Shaping a nanobody against a DUF4019 domain

A lone tryptophan sits among the helical residues of this site, in a DUF4019 domain-containing protein from Gammaproteobacteria. Nonpolar side chains, several lysines, neighbouring strands and a short loop make up much of the rest. The binder is a nanobody of 122 residues.

Target: MKKLFLILTLCVSSAVWANGDSGSGAAKEWLNIVDAGNYIESWKKADSFFKSQLTESKWDAALKGVRAPLGKVISRSELSSKAHSSLPGAPDGEYLVIQYQTEFSNKKTSIETLTLSKSSGQWLPVGYFIK

Starting binder: QVQLVESGGGSVQPGESLRLSCQASGRDFFIIAMAWYRQAPGKQRELVARITSGGSTEYGDSAWGRFTISRDNTRNTVYLQMTSLNVEDTAVYYCNGEVLSRGPIPILRDYWGRGTQVTVSS

Structure prediction before any mutation:
């Protein structure tokens, strides 16, 4: 009695694992904090390097001047997500720079740039800028 | 780089008013706070008024309820309304900006204008 052996051939593809999308969930959760106007909490949830460069009160003042006047987010679309091992002004490491095209109730077209670092083992913000 | 340009200085008589303005220009920056400082001949530079981008204000002793700082966030401009001027207000008035500069990583820097002369004399 010969049993039929089903040989499952595991195709090992040498796909390069891109980190571009692995941080987009963390980015969305943090942006929800900013969108709600919880600027102090957004600082508390940031990476330790960010906190060492910019105090809680200075960050709160910045976002009150930049984000609050824009009003509510109407739409946000990811334009790009790019991995970096080095960024000017920061130690070498794993970074993800994500750009969004965003409409706010008081500004029809903006580009948001969010930078995440994985130095803590999680994707945490180290930078945020709006044009 | 960010530039701060003061305007509105000049010569006035005691009791008159002046309005100073300071406009920040440049690329890819956020202003955290803007301030007016002054330096009279032979004296140290002193804070006159400061305003944060969120609207909080601080006044130095020299302002003594006569000066009002205000800000137009859409133009990155700060104003100093000076009233009831006296000869002791004669000084060079400097704009200061606390600025987050461009890029994926924010950089915090202080910028200074070249100053504008205010002269109060009869």
């Amino acid at each position: 009695m010969k049993k039929l052996f089903l040989i499952l051939t595991l195709c090992v593809s040498s796909a390069v694992w891109a980190n571009g999308d692995s941080g987009s969930g963390a980015a969305k959760e943090w942006l929800n904090i900013v969108d709600a106007g919880n600027y102090i909490e957004s600082w508390k949830k940031a990476d330790s390097f960010f906190k060492s460069q910019l105090t809680e009160s200075k960050w709160d003042a910045a976002l009150k001047g930049v984000r609050a006047p824009l009003g509510k987010v109407i739409s946000r679309s990811e334009l790009s997500s790019k991995a970096h091992s080095s960024l000017p002004g920061a130690p070498d490491g794993e970074y993800l720079v994500i750009q969004y095209q965003t409409e706010f109730s008081n500004k029809k077209t903006s580009i948001e740039t969010l930078t995440l670092s994985k130095s803590s083992g999680q994707w945490l913000p180290v930078g945020y800028f709006i044009k | 780089q960010v530039q701060l340009v003061e305007s509105g200085g000049g010569s006035v008589q005691p009791g008159e008013s002046l309005r100073l303005s300071c406009q920040a220009s440049g690329r890819d920056f956020f202003i955290i706070a803007m301030a007016w400082y002054r330096q009279a001949p032979g004296k140290q530079r002193e804070l006159v008024a400061r305003i944060t981008s969120g609207g909080s204000t601080e006044y130095g002793d020299s302002a003594w309820g006569r000066f009002t700082i205000s800000r137009d966030n859409t133009r990155n401009t700060v104003y100093l309304q000076m009233t009831s001027l006296n000869v002791e207000d004669t000084a060079v008035y400097y704009c200061n900006g606390e600025v987050l500069s461009r890029g994926p990583i924010p950089i915090l820097r202080d910028y200074w204008g070249r100053g504008t002369q205010v002269t109060v004399s009869s």

Numbering runs sequentially along each chain, without antibody conventions. Every structure and outcome here is computed, and none is a laboratory measurement. Each candidate swaps binder residues in the working design, the best so far, and is compared with it.

1. Q: Pro106, in the binder's CDR3, rests against target Phe50 and Gly127. What happens to affinity with Pro106→Leu? A: Predicted affinity falls, and the swap is dropped. No reliable bound arrangement emerges. Proline's compact ring restricts the backbone, so it may both fit this spot and hold the loop in shape.

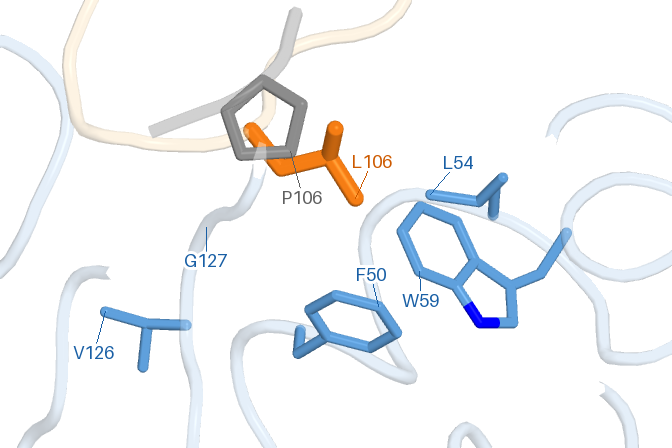
Pro106→Leu near Phe50, Trp59 and Gly127, with the old side chain gray, the new one orange and target residues blue. The close-ups each come from a single predicted structure, whose polar contacts are dashed; the text goes by what most predictions agree on, which may be fewer bonds.

2. Q: In CDR3, Ile105 nestles against target Leu87, Ala90 and Val126, while Ile107 has no lasting partner. How does a candidate with Ile105→Leu and Ile107→Gln compare with the working design? A: It falls short in predicted affinity and is set aside. Its placement on the target is uncertain, and this candidate alone cannot show which swap is responsible.

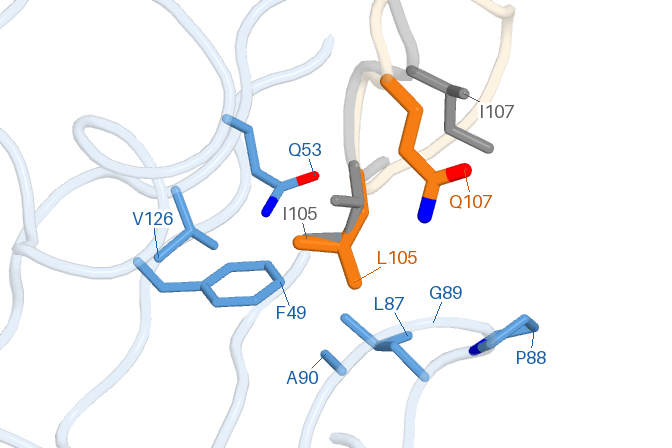
Ile105→Leu and Ile107→Gln, with target Leu87, Pro88, Gly89, Ala90 and Val126.

3. Q: How does Ile105→Leu alone alter the interaction, given isoleucine's contacts with target Leu87, Ala90 and Val126? A: The predicted interaction is greatly diminished, with no dependable pose, so Ile105 stays. Leucine is the same size but branches one carbon farther from the backbone, which suggests that this nonpolar patch is sensitive to shape.

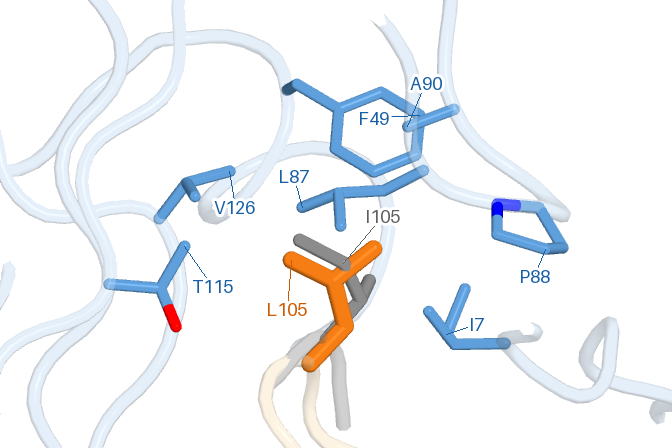
Ile105→Leu beside target Phe49, Leu87, Ala90 and Val126.

4. Q: In CDR3, Leu100 touches target Leu54, and Pro104 lies against Leu87, Val97 and Thr115, its backbone hydrogen-bonding to that threonine. Are Leu100→Val and Pro104→Tyr worth making together? A: Probably not; binding is predicted to fall, and neither is kept. Val100 still reaches Leu54. Tyr104 keeps the hydrogen bond but packs against Thr113 in place of Thr115. Binder Asp28 loses its salt bridge to target Lys131, and Pro106 leaves target Gly127. Either swap could be unsettling the loop.

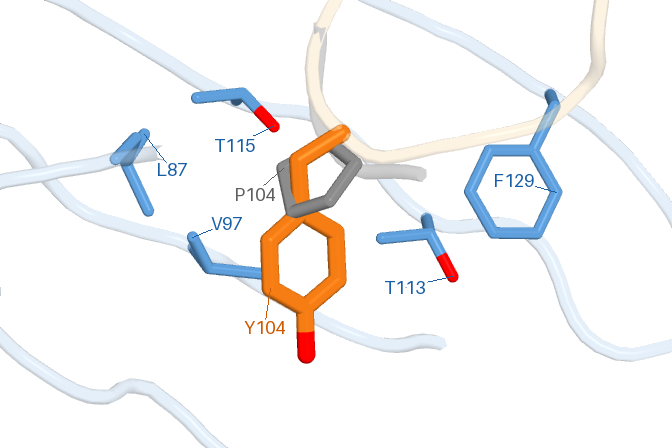
Pro104→Tyr among target Leu87, Val97, Thr113 and Thr115.

5. Q: Ile107 in CDR3 has no steady contact with the target. What happens to affinity with Ile107→Gln alone? A: Predicted affinity rises, and Gln107 joins the working design. It only grazes target Pro88 and Gly89, so a polar side chain may simply suit an exposed position better. The second candidate's loss now points to its Ile105→Leu swap.

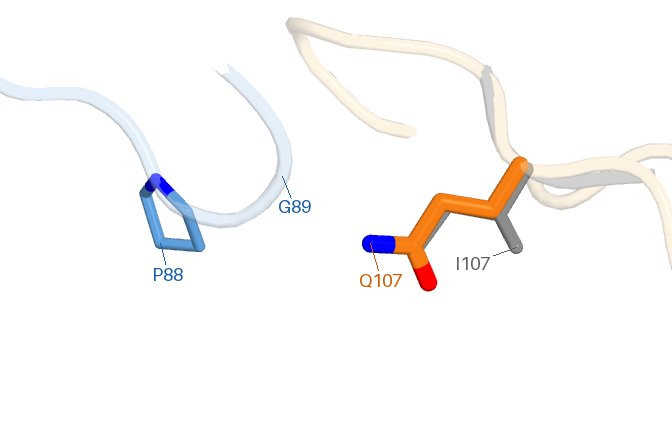
Ile107→Gln next to target Pro88 and Gly89.

6. Q: Binder Glu98, in CDR3, packs against target Lys58 and forms a salt bridge with it. How does Glu98→Asp compare with the working design? A: It trails in predicted affinity, so glutamate remains. Asp98 keeps the salt bridge but loses the packing. Glutamate's extra methylene probably lets it lie along the lysine as well as pair with its charge.

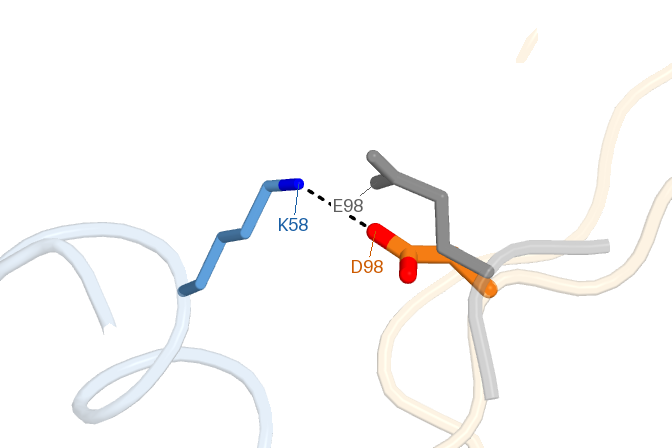
Glu98→Asp facing target Lys58.

7. Q: Phe30 in CDR1 covers target Ala62, Gly65 and Val66, while binder Arg50 in CDR2 has no regular partner. How do Phe30→Leu and Arg50→Asp alter the interaction? A: The modelled interaction weakens, and both are discarded. Leu30 retains only Val66, Asp50 makes no steady contact, and binder Ile32 picks up target Ala62. The cost could come from the changed packing or from the charge reversal.

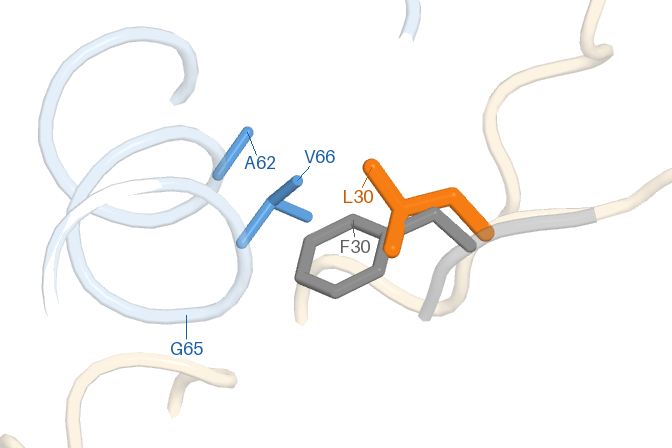
Phe30→Leu against target Ala62, Gly65 and Val66.

8. Q: Binder Gly54 in CDR2 brushes target Ala61 and Lys64, and Gly103 in CDR3 brushes target Phe129. Are Gly54→Asp and Gly103→Glu worth making? A: Probably, yes. A gain in binding is predicted, and both carry forward. Asp54 now packs against Ala61 and Lys64, while Glu103 still only skims Phe129. Negative charge may suit a site with several lysines, but no new salt bridge appears, and neither swap can be credited separately.

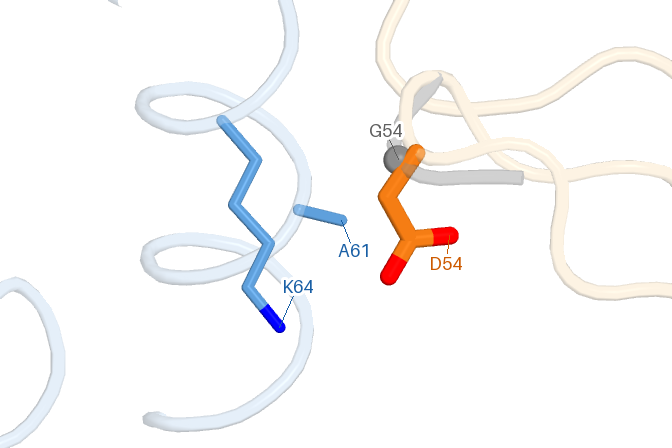
Gly54→Asp beside target Ala61 and Lys64.

9. Q: In the working design's CDR3, Pro104 hydrogen-bonds through its backbone to target Thr115, and Pro106 sits on target Gly127. What happens to affinity with Pro104→Leu and Pro106→Phe? A: Predicted affinity drops sharply, so the prolines stay. The binder has no convincing placement. Losing both rings may loosen the loop around Ile105, and the larger side chains may also crowd the target.

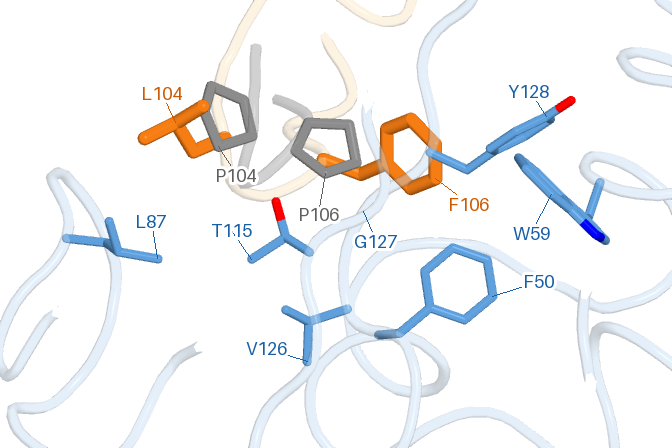
Pro104→Leu and Pro106→Phe near target Phe50, Leu87, Thr115 and Gly127.

10. Q: Binder Ile105 now contacts target Leu87, Gly89, Ala90 and Val126. How does Ile105→Leu compare in this setting? A: It falls short of the working design in predicted affinity and is not kept. The binder shifts: Leu105 holds Ala90 and Val126 but trades Leu87 and Gly89 for Phe49 and Tyr95. Binder Phe30 moves from target Ala62 and Gly65 to Trp59, Tyr128 and Phe129, and Pro104 loses its hydrogen bond to target Thr115. Leucine seems to fit only at the expense of the existing arrangement.

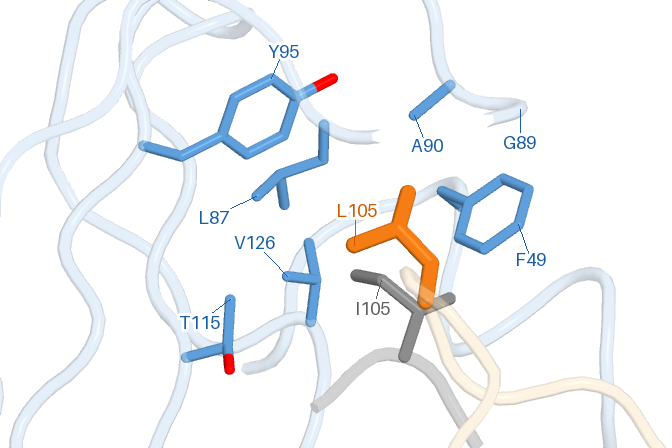
Ile105→Leu among target Phe49, Leu87, Ala90, Tyr95 and Val126.

11. Q: The ring of Phe30, in CDR1, lies over target Ala62, Gly65 and Val66. How does Phe30→Gly alter the interaction? A: The predicted interaction is enhanced, and Gly30 is adopted. It makes only a faint contact with Val66, and binder Asp28 loses its salt bridge to target Lys131. CDR3, however, gains packing: Leu100 on target Trp59, Pro106 on Phe50 and Leu108 on Lys58. Removing the side chain may let CDR3 settle closer, something the still bulky leucine of the seventh candidate might not allow.

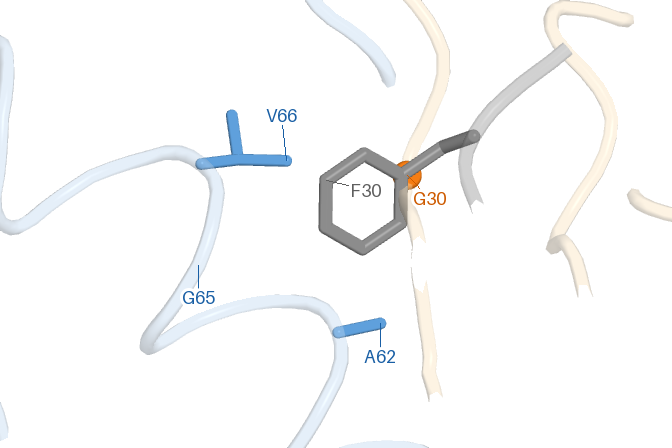
Phe30→Gly over target Ala62, Gly65 and Val66.

12. Q: With Gly30 in place, binder Ile105 still meets target Leu87, Gly89, Ala90 and Val126. Is Ile105→Leu worth it here? A: Probably not; binding is predicted to fall steeply, and isoleucine stays. No trustworthy pose is found. The preference for isoleucine's shape apparently survives changes elsewhere in the binder.

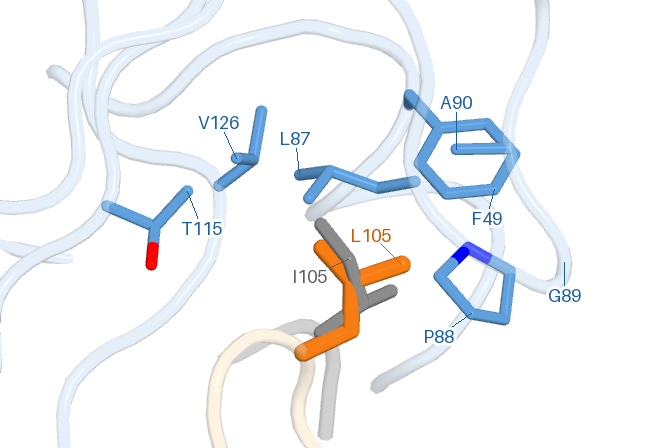
Ile105→Leu with target Leu87, Gly89, Ala90 and Val126.

13. Q: Binder Pro106 is again seated on target Phe50 and Gly127. What happens to affinity with Pro106→Leu now? A: Predicted affinity falls a long way, and the swap is rejected. Leu106 touches target Phe50, Gln53 and Leu54 and forms a backbone-to-backbone hydrogen bond with Val126, but leaves Gly127. Its neighbour Ile105 gains target Phe49 and Tyr95 and loses Gly89. The new contacts evidently do not compensate, perhaps because the loop has lost the shape proline gave it.

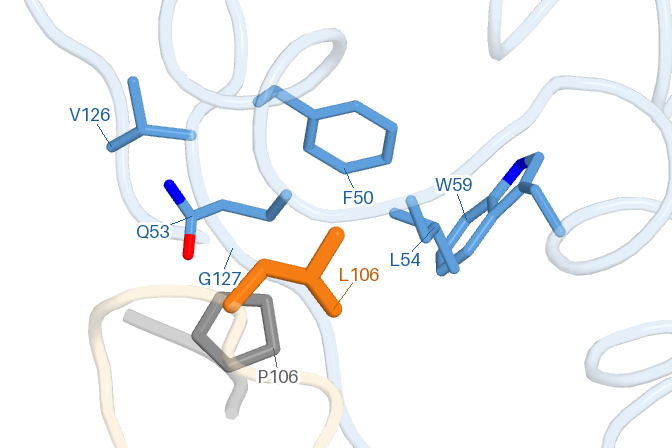
Pro106→Leu near target Phe50, Gln53, Leu54, Val126 and Gly127.

14. Q: Binder Gly30 just reaches target Val66, and Pro106 lies against target Phe50 and Gly127. How does combining Gly30→Phe with Pro106→Leu compare with the working design? A: It lags far behind in predicted affinity, with no well-defined pose, and neither swap is kept. Restoring the ring does not rescue Leu106, which was already costly alone.

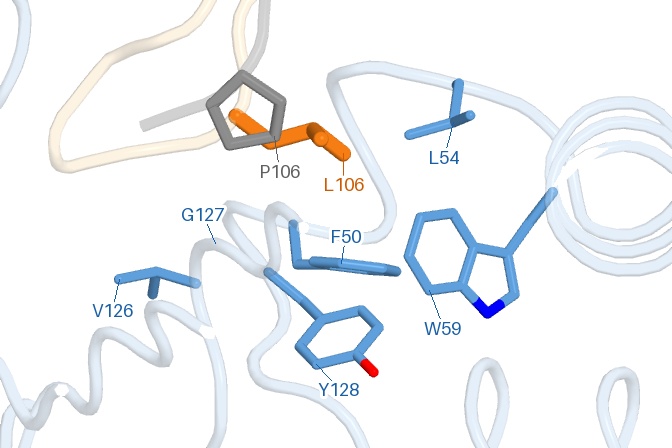
Pro106→Leu with target Phe50, Trp59, Val126 and Gly127.

15. Q: Leu100 in CDR3 fits against target Leu54, Trp59 and Ala62. How does Leu100→Tyr alter the interaction? A: The predicted interaction is much diminished, so leucine stays. The complex has no clear arrangement. Tyrosine's rigid ring and polar hydroxyl are probably hard to accommodate in this nonpolar space.

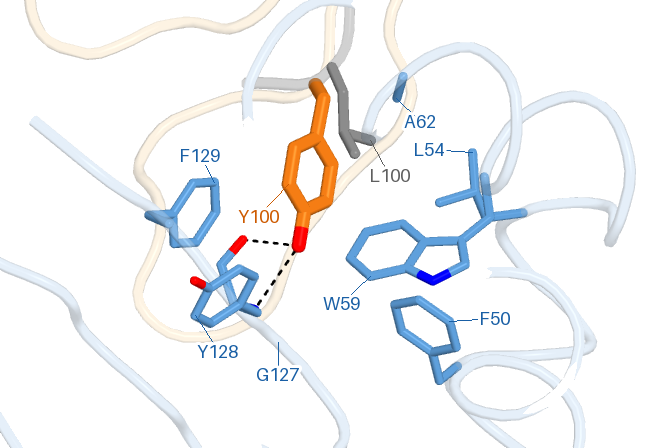
Leu100→Tyr near target Leu54, Trp59 and Ala62.

The best design overall is the eleventh candidate, carrying Phe30→Gly, Gly54→Asp, Gly103→Glu and Ile107→Gln. It is predicted to bind far better than the starting nanobody, with moderate confidence in the modelled interface.

Final binder: QVQLVESGGGSVQPGESLRLSCQASGRDFGIIAMAWYRQAPGKQRELVARITSDGSTEYGDSAWGRFTISRDNTRNTVYLQMTSLNVEDTAVYYCNGEVLSREPIPQLRDYWGRGTQVTVSS

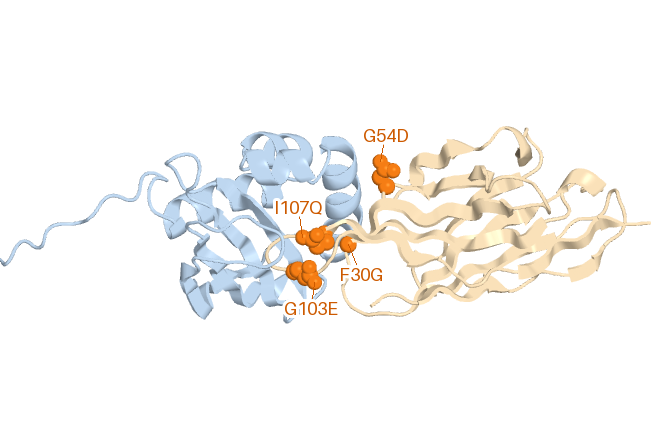
The whole final complex, with the target pale blue, the binder pale orange and side chains that differ from the start as orange spheres.

What does this target want from a binder? The predictions favor a precisely shaped CDR3. That means isoleucine at 105 for target Leu87, Gly89, Ala90 and Val126, proline at 106 for Phe50 and Gly127, and leucine at 100 for Leu54, Trp59 and Ala62. Pro104, changed only alongside other swaps, supplies a backbone hydrogen bond to target Thr115. Target Lys58 is best served by a glutamate at 98, long enough to pack as well as pair charges.

Binder Ile32 and Leu108 also flank that lysine, Ser53 hydrogen-bonds to the backbone of target Ala61, and Arg102 lies on target Phe129 and Lys131, though none of these binder positions is varied here.

Around this core, the predictions favor glycine at binder position 30, polar glutamine at 107, and the acidic pair Asp54 and Glu103, although neither acid is a firm contact in the final model. They disfavor leucine at 105 or 106, tyrosine at 100 and the shorter aspartate at 98. New contacts appear to count for little when they displace CDR3.